Designing a minibinder against a Lactococcus universal stress protein

The binder covers a mixed surface on a universal stress protein from Lactococcus. A stretch of loop and short strand, rich in acidic and hydrophobic side chains, runs between two helices. Beside it lie a phenylalanine on another strand and a helix that carries lysines.

Target sequence: MHKQYKNILVAVDGSEQSYNAVYEAIETAKRNEAKLTVLTVKEVNRYYDEFDMSVVDTSKINAVAESILCQVDKLNTDGVEIQEKDMFGDPKKAILKYAKENEIDIIFIGVTGKGMIDKFFIGSTTQYVVNHATCNVMVVR

Starting binder, 65 residues: SPPPFKVKLEPGMSPEQVLEKMLEELREYNPELAREVERLIEEKDMEPYEAIGQLMEMVNEYRNQ

The structures and outcomes below come from a computer model, so they are plausible predictions that no experiment has checked. Each variant is made from the best design so far, called the template, and compared with it. All swaps are in the binder, and residues are the binder's unless marked as the target's.

1. What does D45A+E50R do, given that loop residue D45 grazes target K97 and E50, on the third helix, forms a salt bridge with it? Predicted affinity decreases sharply, and the template stays. The variant finds no reliable position on the target. Removing both acids and placing an arginine near the lysine probably turns attraction into repulsion, though the swaps cannot be judged separately.

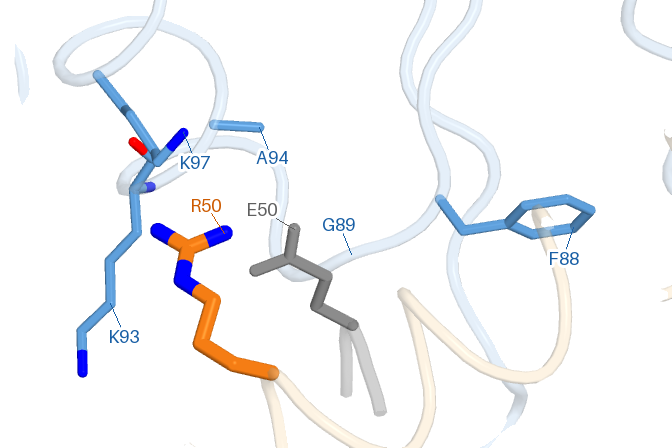
E50R near target F88, K93 and K97, with the old side chain in gray, the new one in orange and target residues in blue. In every panel, a dashed line is a polar contact in that particular model; the discussion ignores those that don't recur across predictions.

2. Q54, on the third helix, only brushes target F88, so what follows from shortening it with Q54N? The modelled interaction gets much stronger, and this variant becomes the template. N54 still makes little contact with the ring, but E50 now rests against it. The shorter amide may leave room for that neighbor to settle.

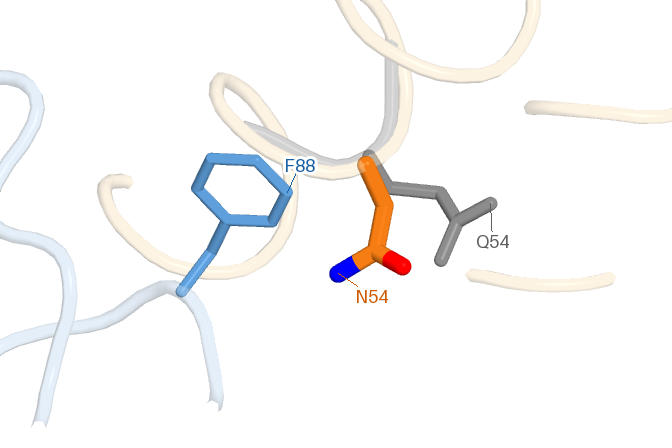
Q54N beside target F88.

3. What if N54I replaces that light touch on target F88 with a hydrophobic side chain? The variant is predicted to bind worse, so N54 stays. I54 does pack against the ring, but E57 loses its hydrogen bond to target N62. The branched side chain may gain its own contact at the expense of the fit one helical turn away.

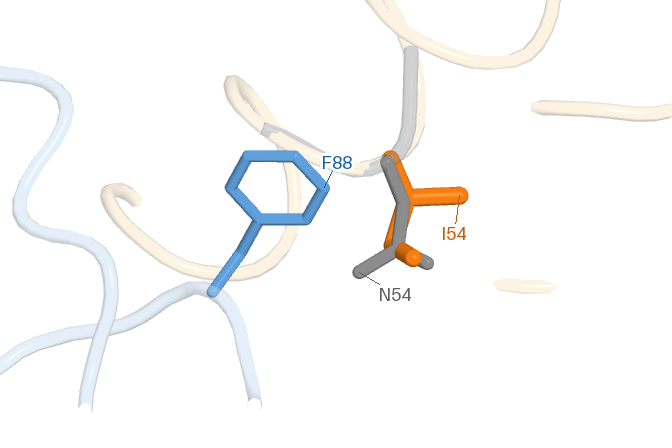
N54I beside target F88.

4. How does I52K+E57W fare, when I52 lies against target V44, and E57 hydrogen-bonds to target T58 and N62 while leaning on target F88? Predicted binding is far weaker, and neither swap is kept. No dependable bound arrangement emerges. A charge at a hydrophobic contact and a bulky ring among polar partners could each disturb the seating of the third helix.

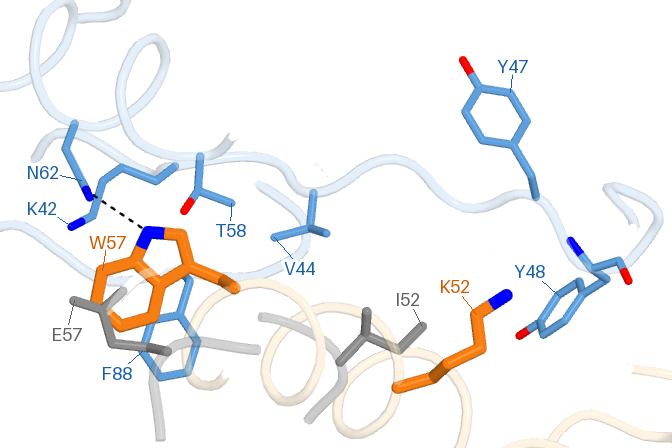
I52K+E57W with target residues including V44, T58, N62 and F88.

5. What comes of Y49L+E57Y, where Y49 on the third helix covers target N45 and G89, and E57 meets target T58, N62 and F88? Predicted affinity decreases, leaving the template unchanged. L49 keeps the tyrosine's partners and adds target D90. Y57 retains target F88 without the hydrogen bonds, and F5 leaves target V56. The missing bonds are a plausible cause, but the leucine may contribute.

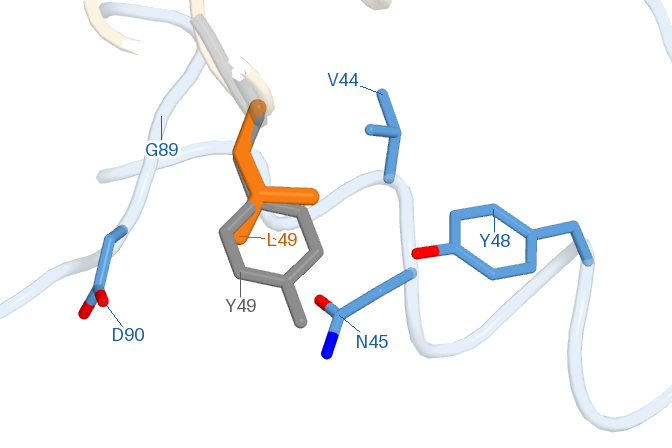
Y49L among target V44, N45, Y48, G89 and D90.

6. V7, in the binder's strand, pairs backbone to backbone with target M53, while E50 touches target F88 and bridges to target K97. What does V7K+E50Q do? The modelled interaction gets weaker, and the variant is dropped. Q50 keeps the ring contact but loses the salt bridge. The binder shifts: the K7 backbone pairs with target F51, M22 meets that same residue and R63 engages target S54, while F5 and K6 leave target V56 and S54. Either the lost charge pair or the altered strand pairing could be responsible.

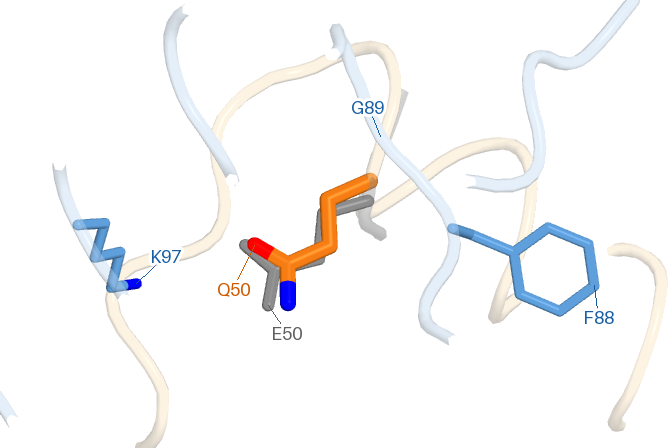
E50Q near target F88, G89 and K97.

7. What happens when E57K alone reverses the charge facing target T58, N62 and F88? Predicted binding is weaker, so E57 remains. K57 still lies on target F88 but makes neither hydrogen bond, and a new bond from N60 to target T58 does not make up the difference. The site seems to prefer a hydrogen-bond acceptor, which the lysine side chain lacks.

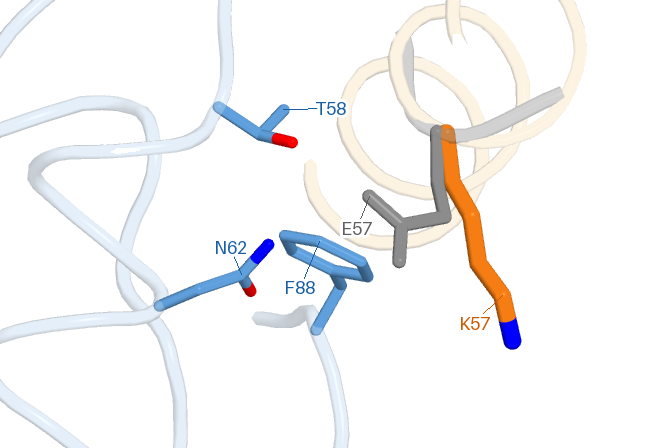
E57K with target T58, N62 and F88.

8. V37 has no lasting target contact, Y49 covers target N45 and G89, and N54 skims target F88. How does V37L+Y49D+N54Q compare? It is predicted to bind worse and is set aside. D49 touches target V44 and G89 and forms a salt bridge with target R46, but sits near the like charge of target D90. The binder moves, and F5, K6 and V7 lose their hold on target V56, S54 and M53. Repulsion may matter, as may undoing the earlier Q54N.

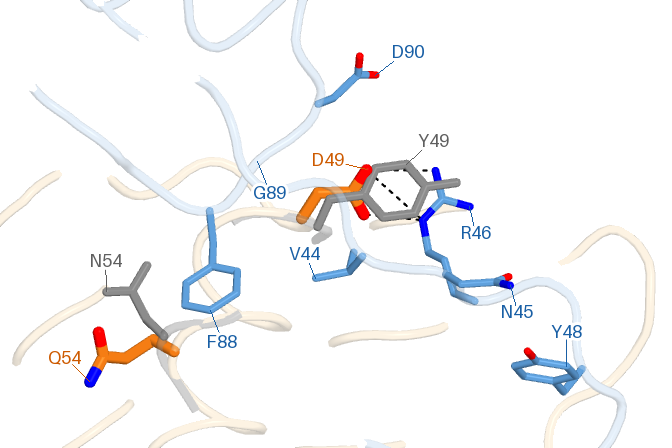
Y49D+N54Q with target residues including V44, R46, F88, G89 and D90.

9. What is the effect of K6R+E57Q, with K6 resting on target S54 and E57 bonded to target T58 and N62 beside target F88? Predicted affinity is about the same, and the template stands. R6 keeps the lysine's contact, while Q57 preserves both hydrogen bonds and packs against target T58 and F88. This suggests that hydrogen bonding matters more than negative charge at position 57.

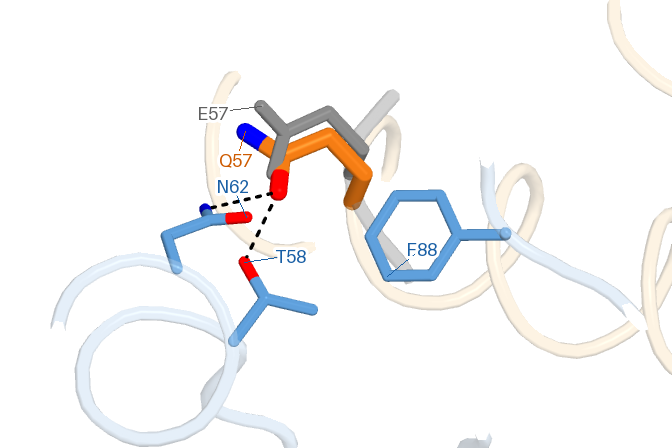
E57Q with target T58, N62 and F88.

10. What about K6V+M13W+E57L, where K6 meets target S54, M13 has no steady partner, and E57 meets target T58, N62 and F88? The modelled interaction gets much weaker, and none of the swaps is kept. V6 only grazes target D52 and M53, W13 hardly reaches target Y48, and F5 comes off target V56. L57 keeps target F88 but cannot hydrogen-bond through its side chain. The added hydrophobic groups apparently give up useful contacts and bury little in return.

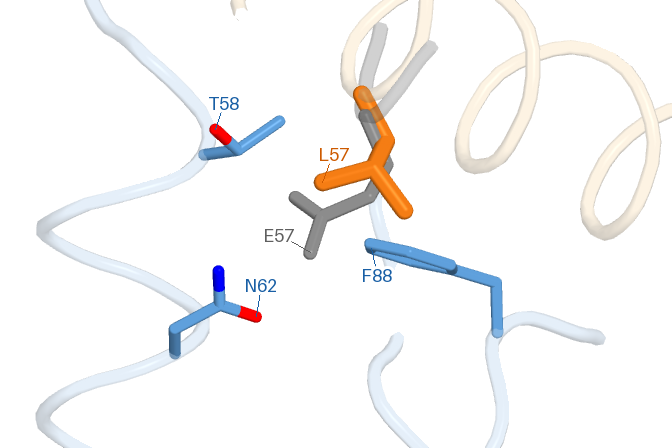
E57L with target T58, N62 and F88.

11. K8 has no persistent target contact, and D45 only brushes target K97, so what does K8L+D45W change? Predicted affinity decreases greatly, and the template is retained. L8 skims target S54 and V55, while W45 finds no steady partner. The binder shifts, parting K6 from target S54 and breaking the backbone bond between V7 and target M53. Disturbed strand pairing is a likely cause, though the contacts do not show which swap triggers it.

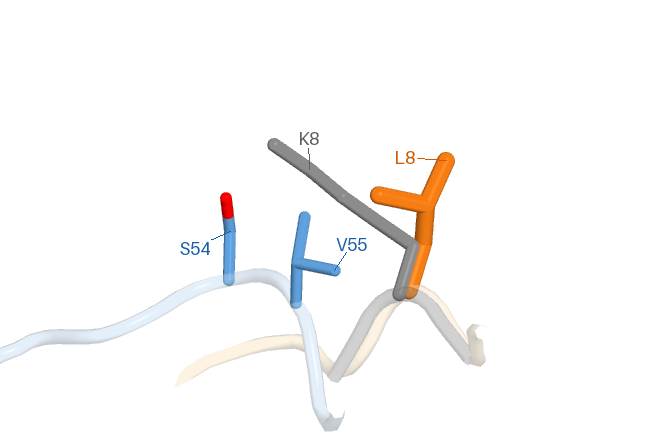
K8L near target S54 and V55, with the old binder laid onto the new pose.

12. F5, just before the strand, lies on target V56, and N60, on the third helix, lightly touches target D57 and T58. What does F5M+N60D bring? Predicted affinity increases, making this the template. M5 packs against target M53 and takes over the backbone pairing with it from V7, while K6 leaves target S54. D60 contacts target V56 and D57 and hydrogen-bonds to both the backbone and side chain of target T58, which loses its bond to E57. These bonds may outweigh repulsion from target D57, although the gain could also come from M5.

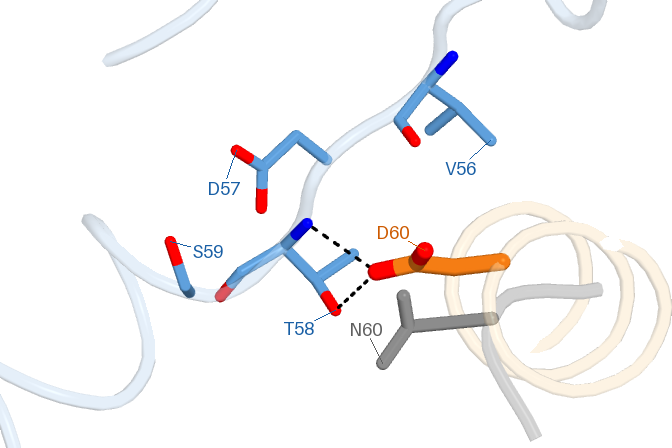
N60D beside target V56, D57, T58 and S59.

13. What does E28G do at a first-helix position with no steady target contact? Predicted binding is essentially unchanged, and the swap is not carried forward. G28 has no partner either, though M56 gains contact with target V44. Glycine can destabilize a helix, but this position outside the interface appears to tolerate it.

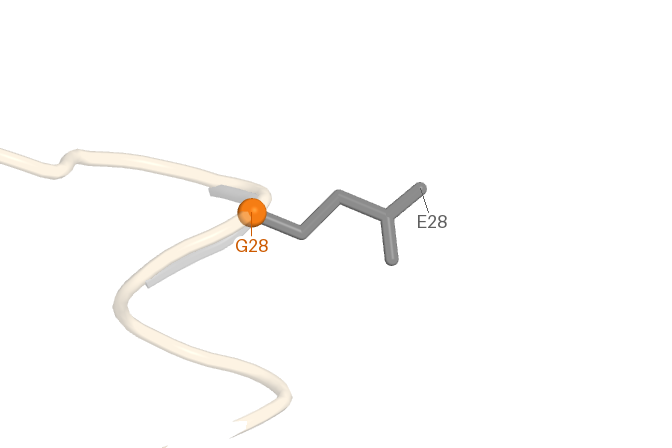
E28G, with no target residue close enough to be drawn.

14. K6 now lies against target E50 and D52, forming a salt bridge with the former. How does K6R fare alone? The modelled interaction is about as strong as before, so K6 stays. R6 rests on target V55 instead, which suggests that the salt bridge is dispensable or that the new packing compensates.

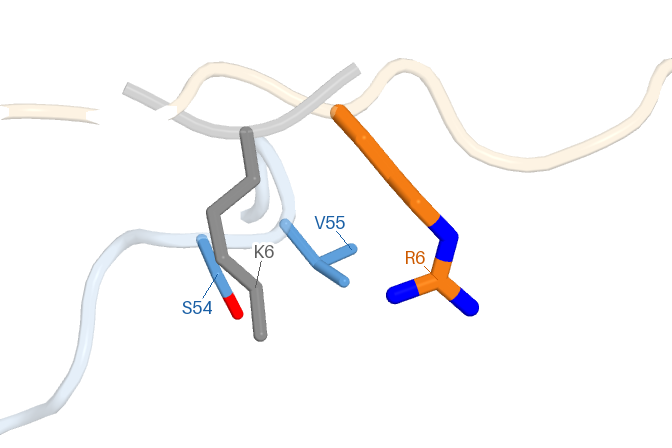
K6R near target S54 and V55, with the old binder laid onto the new pose.

15. K44 and D45 both hydrogen-bond to target K97 through their backbones. What results from K44E+D45N? Predicted affinity holds roughly level, and the template is unchanged. E44 keeps its bond, as one might expect of a contact made by the main chain, while N45 only grazes the lysine. Moving the negative charge to position 44 creates no salt bridge, which may be why nothing is gained.

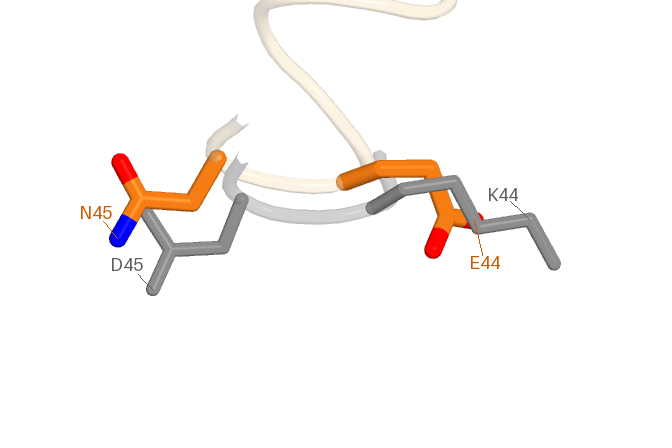
K44E+D45N, with no target residue close enough to be drawn.

16. On the first helix, M22 touches target F51 and M53 and E24 has no steady partner, while E57 now simply leans on target F88. What does M22F+E24S+E57Q do? The variant is predicted to bind better and becomes the template. F22 packs against target V56, S24 remains free, and Q57 stays on target F88. K6 gains contact with target M53 and V55, and K8 with target M53. The aromatic ring may help seat the target's strand, but no variant isolates its contribution.

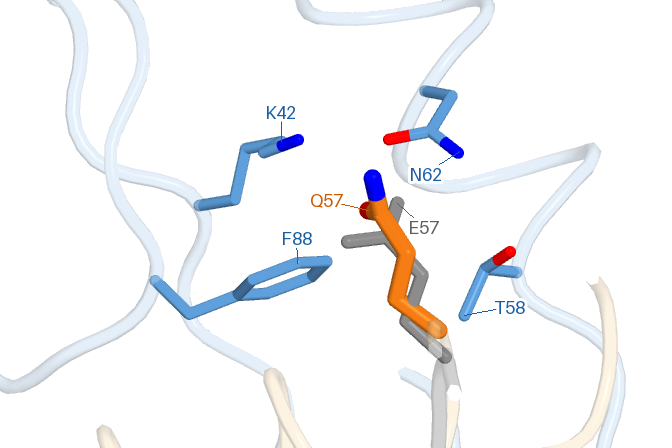
E57Q with target K42, T58, N62 and F88.

17. What follows from F22A+D60P, given that F22 covers target V56 and D60 lies against target D57 and hydrogen-bonds to target T58? Predicted binding is much weaker, and the template stays. Neither new residue holds a target contact. M5 loses its backbone bond and packing with target V56, and K6 leaves target M53, although the Y62 backbone gains a bond to target T58. Alanine probably leaves a gap, while proline removes the aspartate's bonds and may distort the helix.

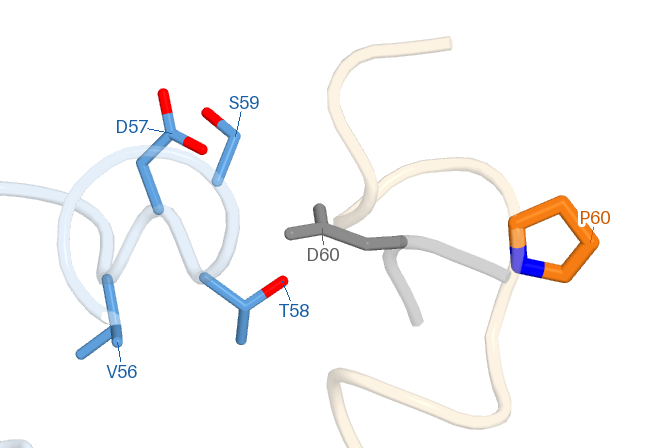
D60P beside target V56, D57, T58 and S59.

The best design overall is variant 16. It carries F5M+M22F+E24S+Q54N+E57Q+N60D and is predicted to bind far better than the starting binder.

Final sequence: SPPPMKVKLEPGMSPEQVLEKFLSELREYNPELAREVERLIEEKDMEPYEAIGNLMQMVDEYRNQ

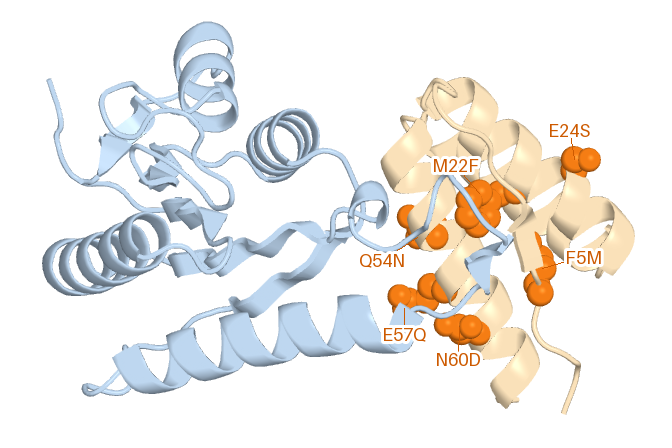
The whole final complex, with the target in pale blue, the binder in pale orange and side chains that differ from the start as orange spheres.

The predictions favor a binder that lays both a strand and a helix against this target. Along the strand, the backbones of M5 and V7 pair with target V56 and S54, while K6 and K8 cover target M53. Hydrophobic side chains surround this pairing: L9 and V18 on target Y48, P11 on target F51, and F22 and V59 on target V56.

On the third helix, the favored pattern has Y49, I52 and M56 packed around target V44, and an acid at position 50 between target F88 and K97. Position 54 does best with a small amide, the only gain traced to a single swap. Position 57 suits glutamate or glutamine beside target F88, although its early hydrogen bonds are absent from the final model. Aspartate at position 60, which arrives together with M5, supplies the bonds to target T58.

Predicted binding is weaker in variants that remove the acid at 50, put a charge at 49 or 52, enlarge 54, place lysine or a hydrophobic residue at 57, or combine alanine at 22 with proline at 60. Most of these swaps come in combinations, so the cases against N54I and E57K are the clearest. The predictions also argue against swaps that pull the binder's strand away from the target's, even when new contacts appear elsewhere.